The starting design was a helical minibinder of 94 residues, modelled with its third and fourth helices lying against the target, an ABC transporter ATP-binding protein (or possibly one domain of it).

Target sequence: MNAYAASRLHSAPVARRELRVEGLSKQFTSRHGSTMTAVDDVSFRVLPGEVCALLGPSGCGKSTVLRMVAGLEQPSDGSIVLSGREVTGPGRDRGLVFQSYTCFPWLTVRENVAYGLKVTGSTLALREGTVDYFLERVKLTPFADRYPDELSGGMRQRVAIARTLANGPDLLLMDEPFGALDSETRWQMQRLLLDVVRREGMSVLIVTHDVDEALYLADKIVCLSRHPGRVRDILMPPAEKPAQPDELYSVPAFVQLRRQILGMLREEGRSDRPG

Starting binder sequence: SREKKEELYELLQEVIDLLYEAKDKSEGEIEEVIEELDEIFEEIKEELDFDEFEDDIEKFMDRLKKFVSFDELDDLVELFLIFLRDFMSYIADE

Modelled complex:
Amino acid sequence: MNAYAASRLHSAPVARRELRVEGLSKQFTSRHGSTMTAVDDVSFRVLPGEVCALLGPSGCGKSTVLRMVAGLEQPSDGSIVLSGREVTGPGRDRGLVFQSYTCFPWLTVRENVAYGLKVTGSTLALREGTVDYFLERVKLTPFADRYPDELSGGMRQRVAIARTLANGPDLLLMDEPFGALDSETRWQMQRLLLDVVRREGMSVLIVTHDVDEALYLADKIVCLSRHPGRVRDILMPPAEKPAQPDELYSVPAFVQLRRQILGMLREEGRSDRPG
Amino acid sequence: SREKKEELYELLQEVIDLLYEAKDKSEGEIEEVIEELDEIFEEIKEELDFDEFEDDIEKFMDRLKKFVSFDELDDLVELFLIFLRDFMSYIADE
């Protein structure tokens, strides 16, 4: 009966929502003509429905990798393929959620979520059904006619998530999406995000510096070294997550992974010098 | 059509250029930029038939005309640039 829910029963895309990053490199040239390699030969995959986190020390190039996947930064070398098609610039098949600039303040919540659907030529029923569906998923239905300046920071992030998902992307890209929130609100948003992306079968690439956030959200963690950014390790956290993010400390598998990641980060902090 | 898509990109690029210009202007000069934006948006509406976005654009223009500080102006311009880049991404996939 919801037009969006009915439309999902008729979709069967092959290879949809797979991200392949192969040999990805990025060099920047300074004003003095010297070249700095930010990212060197980074390869990883995000399987359909998989949540992948990029994690590493400050300056390791994780946001640069995310911007290249988004098509906002051109690679110096390598390839990015999403759903079998090469990424060459911005596109509707990737939805971005930023820490800041989350909502269009001149639009209501409903209008924010509907924004991208107007381009697709969707029927009015499908468009309204999609908006109602995603507002319900992020628990904002009562606030649909309010403006973003009437919302908390966590609620504005929920609008941004709903708007992005409503456009039907193959891949959700998130750059430190909860970094501006207090810790209780951040835990609430982490639980909400995990529930929503799993219900929708979303492929996700998330950049975070928060080790516990990565362990809670991700099915796969790509750990980057720095100077330059390279894949140092790929970790596979258990898919079953505790009810609360702070309960990770009580689960041996997560405790072990957390210790492994922190050890890696400590080594990267000590290895700034040659040798 | 391809011809209409290319015309839309050119008009949207002019809007983007004007928005960057607005960030550098004084209060009195902003009124001139707003008038130029109104003219371009009318051309977009007449030639390219984007009725679905008319209300959204009018709401942005109303908010822009009512800004109370240059900090608010800068935020509105940045958000509208994101709005337009997302829009251009949607039509690029056609």
């Amino acid at each position: 009966m919801n037009a969006y829910a009915a439309s999902r029963l008729h979709s069967a895309p092959v290879a949809r929502r797979e991200l392949r990053v192969e040999g990805l490199s990025k060099q920047f040239t300074s004003r003095h003509g010297s070249t700095m390699t930010a990212v060197d030969d980074v390869s990883f995959r995000v399987l359909p429905g998989e949540v992948c986190a990029l994690l590493g020390p400050s300056g390791c190039g994780k946001s640069t990798v995310l911007r290249m996947v988004a098509g906002l930064e051109q690679p110096s070398d390598g390839s990015i393929v999403l759903s079998g098609r090469e990424v060459t610039g911005p596109g509707r098949d990737r939805g971005l959620v930023f820490q800041s600039y989350t909502c269009f303040p001149w639009l209501t919540v409903r209008e924010n979520v509907a924004y991208g659907l107007k381009v697709t030529g969707s029927t009015l029923a499908l468009r309204e059904g999609t908006v109602d569906y995603f507002l319900e998923r992020v628990k904002l239905t009562p606030f649909a006619d309010r403006y973003p300046d009437e919302l908390s920071g966590g609620m504005r992030q929920r609008v941004a998530i709903a708007r992005t998902l409503a456009n039907g992307p193959d891949l959700l890209l998130m750059d430190e999406p909860f970094g501006a929130l207090d810790s209780e609100t951040r835990w609430q948003m982490q639980r909400l995000l995990l529930d929503v992306v799993r219900r929708e079968g979303m492929s996700v690439l998330i950049v975070t510096h928060d080790v516990d956030e990565a362990l809670y959200l991700a099915d796969k963690i790509v750990c980057l070294s720095r100077h330059p950014g390279r894949v140092r390790d790929i970790l596979m956290p258990p898919a079953e997550k505790p009810a609360q993010p702070d309960e990770l400390y009580s689960v041996p598998a997560f405790v072990q992974l957390r210790r492994q990641i922190l050890g890696m980060l400590r080594e990267e902090g000590r290895s700034d010098r040659p040798g | 059509s391809r011809e209409k898509k290319e015309e839309l990109y050119e008009l949207l690029q002019e809007v983007i250029d004007l928005l960057y210009e607005a960030k550098d202007k004084s209060e009195g000069e902003i009124e001139e930029v707003i008038e130029e934006l109104d003219e371009i948006f009318e051309e977009i509406k007449e030639e390219l038939d984007f009725d679905e976005f008319e209300d959204d654009i009018e709401k942005f223009m109303d908010r822009l005309k009512k800004f109370v500080s240059f900090d608010e102006l800068d935020d509105l311009v940045e958000l509208f640039l994101i709005f337009l880049r997302d829009f251009m991404s949607y039509i690029a996939d056609e």

All structures and binding outcomes here are a computer model's predictions, not measurements.

In the starting pose, binder residues K59, F60, L76, L79, F80 and F83 gathered around the target's W106. The binder's F53, F87 and Y90 covered target Y115 and V119, while salt bridges tied helix 3 to target E111, K118 and R127. Each round made one or two swaps in the best design so far, the incumbent.

Round 1 paired K59F with Y90T. On helix 3, K59 had rested on target W106 and formed a salt bridge with E111. On helix 4, Y90 had touched target R92, Y115, G116, V119 and N167, hydrogen bonding to the first and last. The model said the pair weakened the interface, and it could not place the variant reliably. Losing either a charge pair or a well-surrounded aromatic ring could explain this, but the two effects could not be separated.

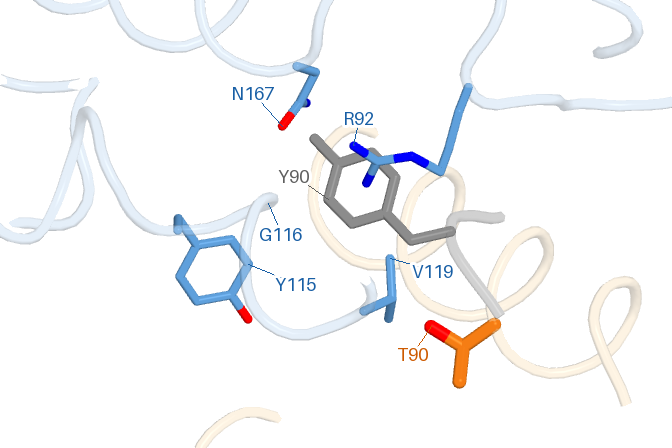
Binder swap Y90T is shown near target R92, Y115, V119 and N167, with the old side chain gray, the new one orange and the target's residues blue. Dashes in these pictures mark polar contacts in a single prediction; a bond that most other predictions lack is treated as absent in the text.

Round 2 tried L79F on helix 4, where the leucine had nestled against target Y101, P105 and W106. Versus the incumbent, the variant was predicted to be the weaker binder. No trustworthy pose emerged, so it is only a guess that the larger, stiffer ring crowded the site.

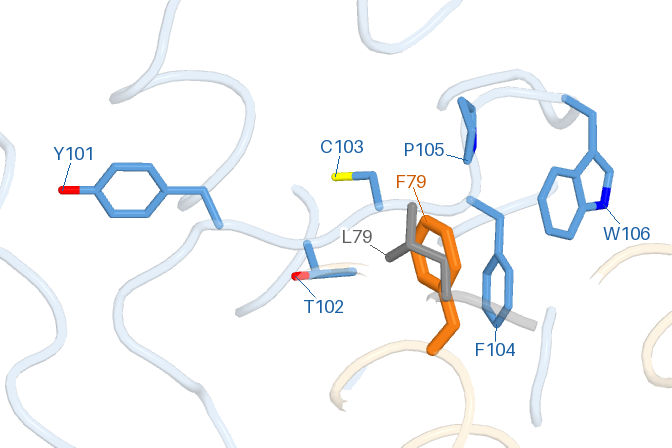
Binder swap L79F is shown with target residues Y101 through W106.

Round 3 made D93Y at the end of helix 4. The aspartate had touched target G91 and R92, hydrogen bonded to the latter's backbone, and sat near the like charge of the target's own D93. Applied to the incumbent, the swap was computed to disfavor binding. The new pose was uncertain, and any relief from charge repulsion apparently did not make up for replacing a small polar group with a bulky one.

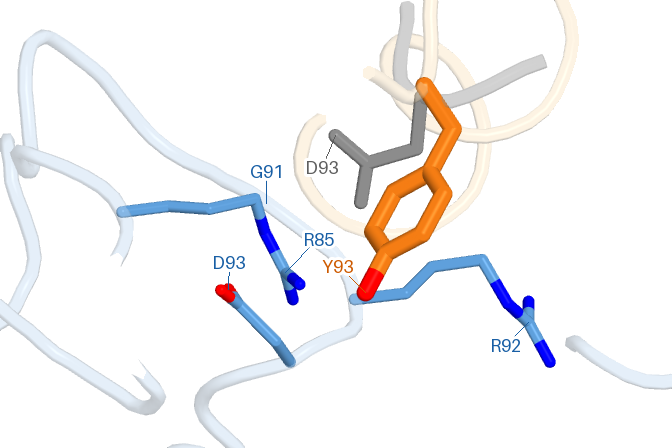
Binder swap D93Y is shown near target G91, R92 and D93.

Round 4 introduced E52Y on helix 3, whose glutamate had leaned on target K118 and formed a salt bridge with R127. What the swap did, in the prediction, was reduce binding. Again the model settled on no dependable placement. An acid plausibly suited this positively charged patch better than a neutral ring, and the starting design remained the incumbent.

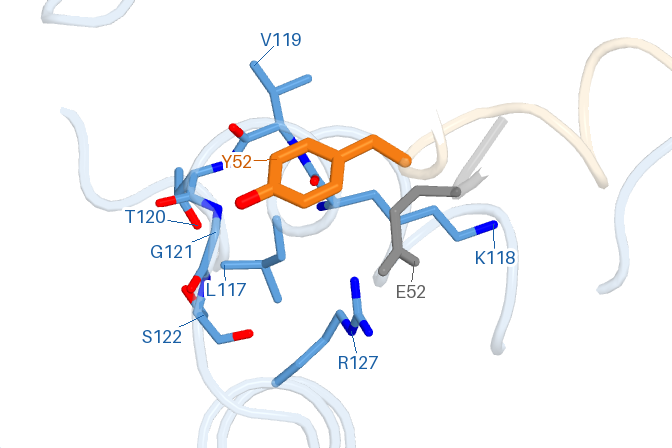
The E52Y variant is laid onto the earlier design's pose, near target K118, V119 and R127.

Round 5 tested F60M, at a helix 3 position in contact with target W106. The variant was expected to bind more strongly than the incumbent, and took its place. Methionine still met W106, but the pose shifted. Binder D56 gained hydrogen bonds to target W106 and Y115, and binder Y20 reached target R67. In exchange, the salt bridges to target R127 and E111 disappeared, as did D56's contact with target L107. A flexible hydrophobic side chain may have let the helices settle in a way the rigid ring had not allowed. Later rounds inherited this shift, so some binder residues had new neighbors.

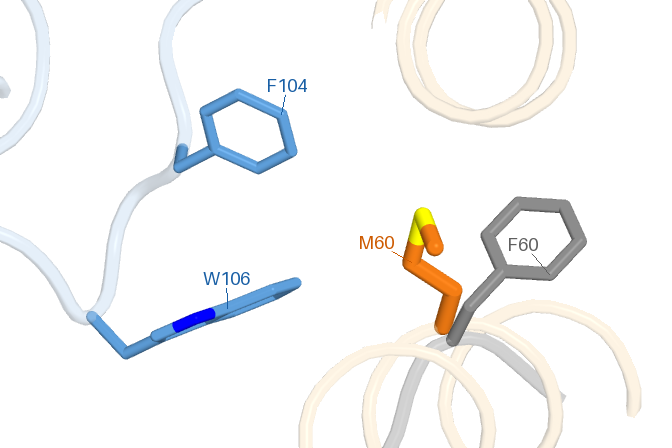
Binder swap F60M is shown with target F104 and W106, the old binder laid onto the new pose.

Round 6 combined S89A and Y90F on helix 4. S89 had touched target G91 and R92 and hydrogen bonded to the R92 backbone, while Y90 now lay against only target V119. According to the model, the pair left the interface about as strong as before, so the incumbent stayed. Alanine kept contact with target R92 and phenylalanine with V119, suggesting that neither hydroxyl group contributed much in this pose.

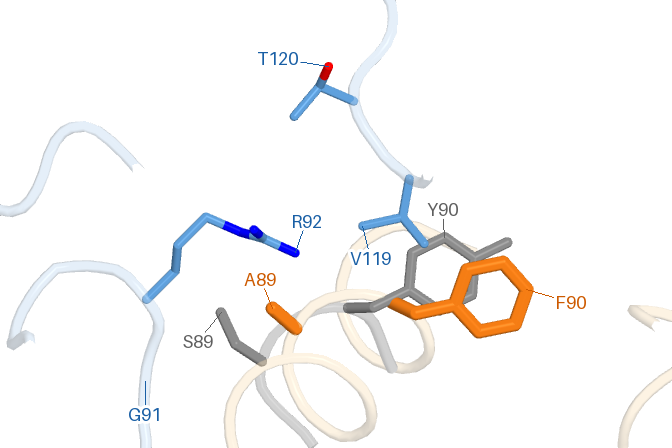
Binder swaps Y90F and S89A are shown with target G91, R92, V119 and T120.

Round 7 made M88P on helix 4, where methionine had rested against target P90. The variant was predicted to be about as good a binder as the incumbent, and was not kept. The new proline only grazed P90, but binder L12 and I16 picked up that residue, and binder Q13 hydrogen bonded to target Q74. Proline usually strains a helix, so these gains may have offset a local cost.

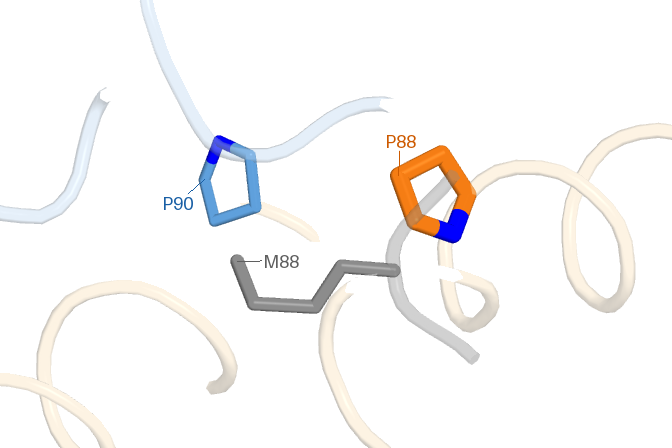
Binder swap M88P is shown beside target P90.

Round 8 returned to D93Y, now in a pose where the aspartate only brushed target R92. On this incumbent, the swap was predicted to disfavor binding. Tyrosine made fuller contact with target G91 and R92, so the contacts did not explain the result. Perhaps a negative charge near that arginine was worth more than the added surface.

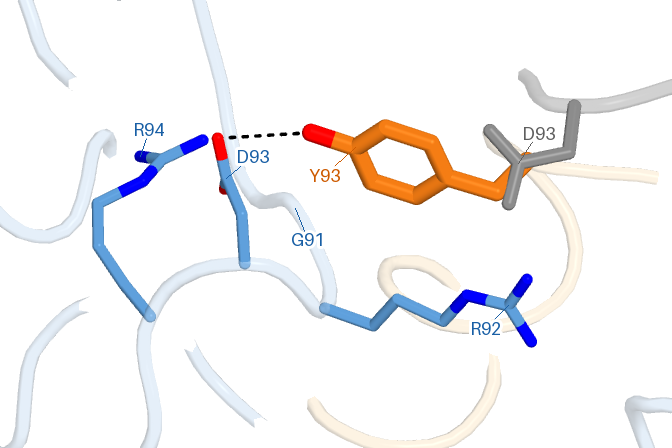
Binder swap D93Y is shown with target residues G91 through R94.

Round 9 joined D86N and F87E on helix 4. D86 had lightly touched target Y115, G116 and N167, and F87 had no consistent partner on the target. The computed effect was to reduce binding, with no reliable pose to inspect. Putting a charge in place of a hydrophobic ring may have been costly, though the loss of the aspartate's charge could also have mattered.

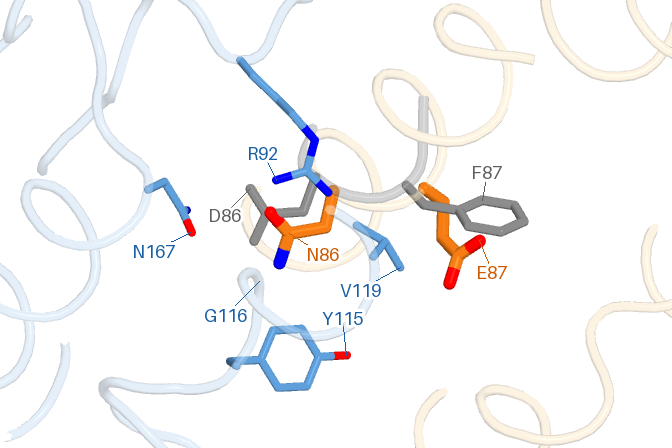
Binder swaps D86N and F87E are shown near target Y115, G116, V119 and N167.

Round 10 brought E78D and R85W, both on helix 4. E78 had touched target F98 and hydrogen bonded to S100 and T102. R85 had stretched across target L72 and L96 and hydrogen bonded to the R94 backbone. The variant was expected to show far stronger binding than the incumbent, and both swaps were carried forward.

The tryptophan sat among target A70, L72, P90, R94 and L96, with hydrogen bonds to the backbones of G91 and R94. The shorter D78 kept target F98 and S100 but lost T102. Elsewhere, binder Y9 bonded to the backbone of target P90, binder D75 met target S100 and binder L79 met target C103, while binder D56 lost its salt bridge to target K118. The likeliest reading is that a broad indole ring filled a largely hydrophobic site better than arginine had. Neither swap was tried alone, however, so the credit belongs to the pair.

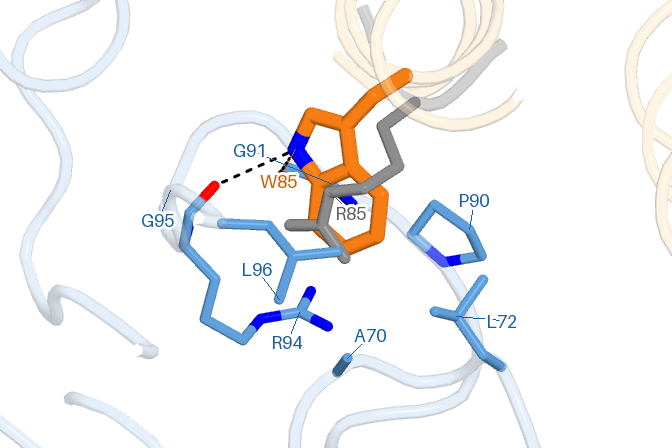
Binder swap R85W is shown among target A70, L72, P90, G91, R94 and L96.

Round 11 paired Y9K on helix 1 with D86Y on helix 4. Y9 had hydrogen bonded to the backbone of target P90, and D86 had touched target G116 and V119 and bonded to N167. The model judged the interface about equally strong, and the incumbent stood. Lysine found no lasting partner, whereas the new tyrosine met target Y115, G116 and R163 and hydrogen bonded to that arginine. Binder F53 lost target Y115 and K118, and binder W85 lost its bond to target G91. Gains and losses may simply have cancelled.

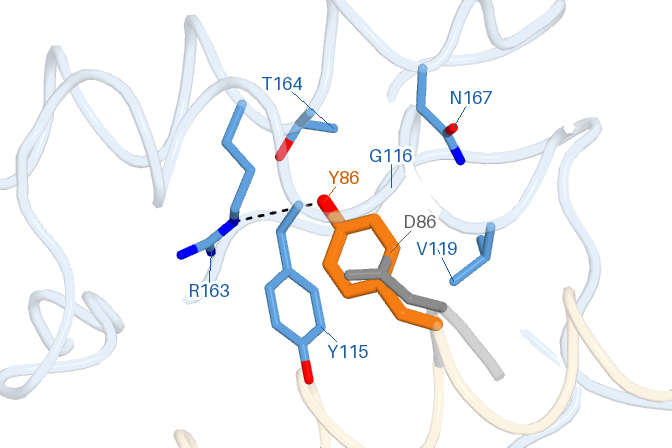
Binder swap D86Y is shown with target Y115, G116, V119, R163 and N167.

Round 12 made D56F and R63K on helix 3. D56 had both touched and hydrogen bonded to target W106 and Y115, and R63 had lain over target P105 and W106. Against the incumbent, this was predicted to be a far weaker binder. Phenylalanine contacted target F104, W106, L107 and Y115 but made neither hydrogen bond, and lysine kept only W106. Binder D86 gained target Y115, while binder Y9 lost its hydrogen bond and binder F53 lost target Y115 and K118. Those last losses had been tolerated in round 11, which cast suspicion on the missing D56 bonds without clearing R63K.

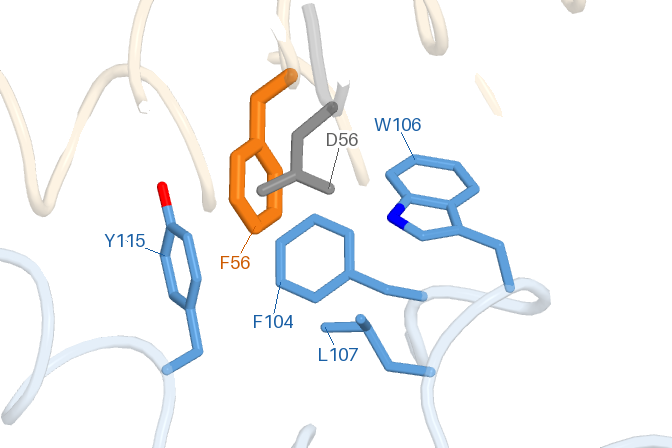
Binder swap D56F is shown with target F104, W106, L107 and Y115.

Round 13 combined D56E, at that same partner of target W106 and Y115, with D75Q, at a helix 4 position touching target S100. Applied to the incumbent, the pair was computed to disfavor binding heavily. Glutamine still met S100, but glutamate only skimmed target W106 and L107, with both hydrogen bonds gone. Binder Y9, F53 and D86 changed as in round 12. Position 56 had kept its charge, so side-chain length seemed a likely problem, although D75Q could have contributed.

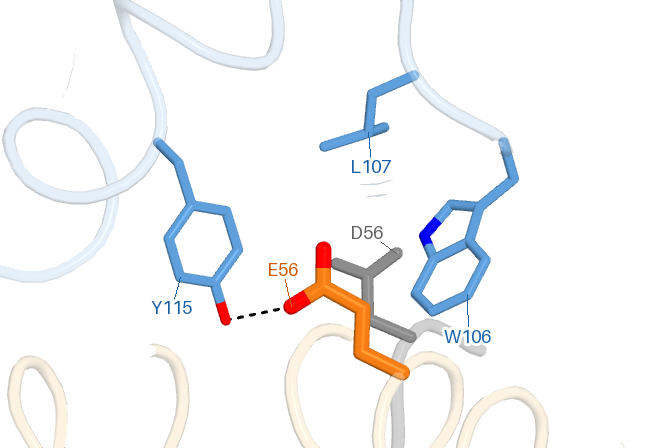
Binder swap D56E is shown near target W106, L107 and Y115.

Round 14 tried A92R near the end of helix 4, where alanine had made only glancing contact with target P90. What this did was boost predicted binding, and the variant became the incumbent. The arginine hydrogen bonded to target T88, its long side chain presumably reaching a polar partner that was unavailable to alanine.

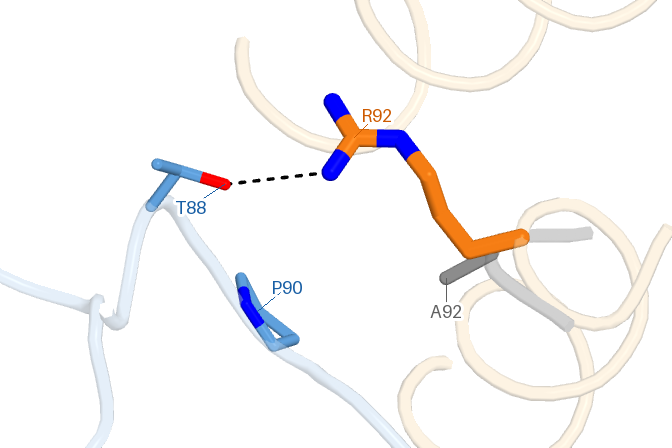
Binder swap A92R is shown with target T88 and P90.

Round 15 made D56E alone, replacing the aspartate that still bonded to target W106 and Y115. The variant was expected to bind far more weakly than the incumbent. Glutamate touched W106 but formed neither hydrogen bond. Binder F83 and D86 gained interactions with target Y115, while binder R63 lost target P105 and binder L81 lost target L72. One extra methylene group was thus enough for a large predicted loss, probably because it moved the carboxylate out of line with the indole NH and the phenolic hydroxyl.

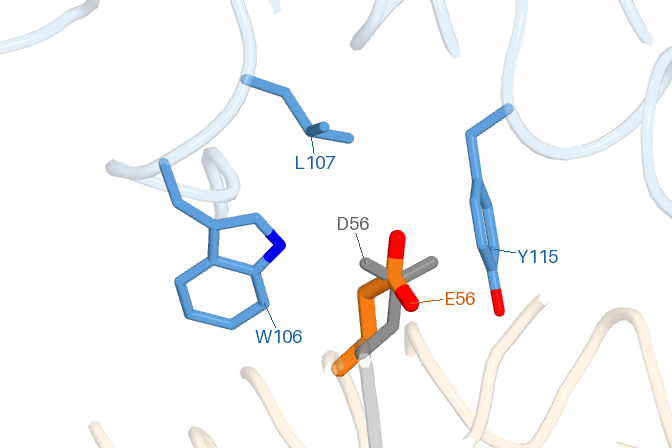
Binder swap D56E is shown with target W106, L107 and Y115.

Round 16 tested L79A on helix 4, where the leucine now lay against target T102, C103 and F104. The model said the swap greatly weakened the interface. Alanine scarcely reached those residues, and binder F53, D56 and L81 lost their packing against target K118, W106 and L72, respectively. Since phenylalanine had also fared worse in the earlier pose, the position seemed to call for leucine's size and shape.

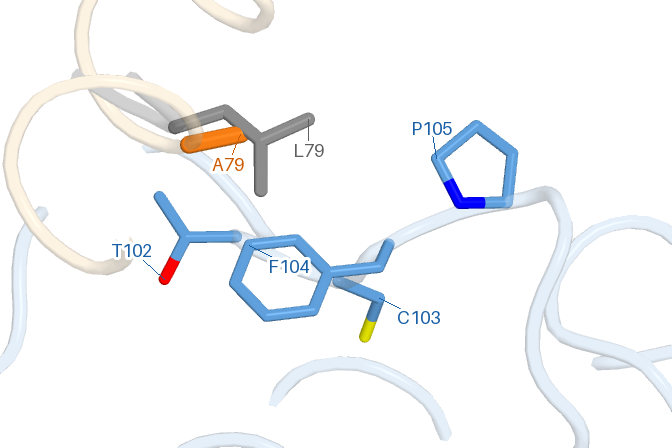
Binder swap L79A is shown with target T102, C103, F104 and P105.

The best design overall was the incumbent from round 14, which carried F60M, E78D, R85W and A92R. It was predicted to bind far better than the starting design, and its interface was modelled with confidence.

Final binder sequence: SREKKEELYELLQEVIDLLYEAKDKSEGEIEEVIEELDEIFEEIKEELDFDEFEDDIEKMMDRLKKFVSFDELDDLVDLFLIFLWDFMSYIRDE

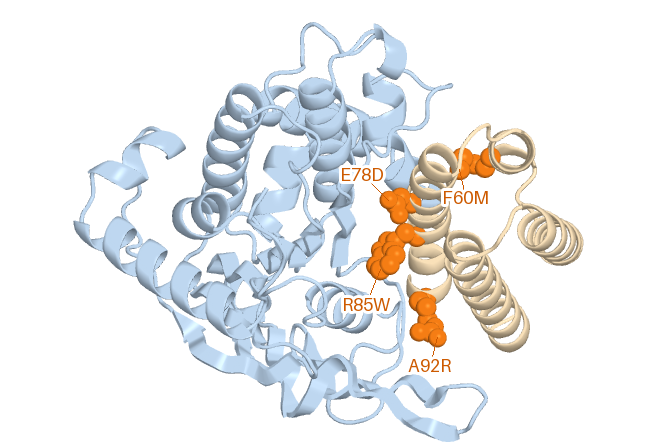
The whole final complex is shown with the target pale blue, the binder pale orange and the side chains that differ from the start as orange spheres.

For this target, the predictions favor a binder whose helix 4 supplies a well-fitted hydrophobic face. That means leucine at 79 against target T102, C103 and F104, and tryptophan at 85 among target A70, L72, P90 and L96, the latter tested only alongside aspartate at 78. Binder L81, I82, F83 and F87 complete that face. On helix 3, they favor aspartate specifically at 56, hydrogen bonded to target W106 and Y115, and methionine over phenylalanine at 60. At the edges, they favor charged side chains with a partner in reach: acids at binder 52 and 93 facing target K118 and R92, and arginine at binder 92 reaching target T88.

The swaps tried at binder 88, at 89 with 90, and at 9 with 86 made little predicted difference. The changes to avoid are a longer or aromatic side chain at 56, alanine or phenylalanine at 79, and tyrosine at 52 or 93, along with the pairs K59F with Y90T and D86N with F87E. Added contact alone did not raise predicted binding when a side chain's shape or chemistry seemed ill suited to its site.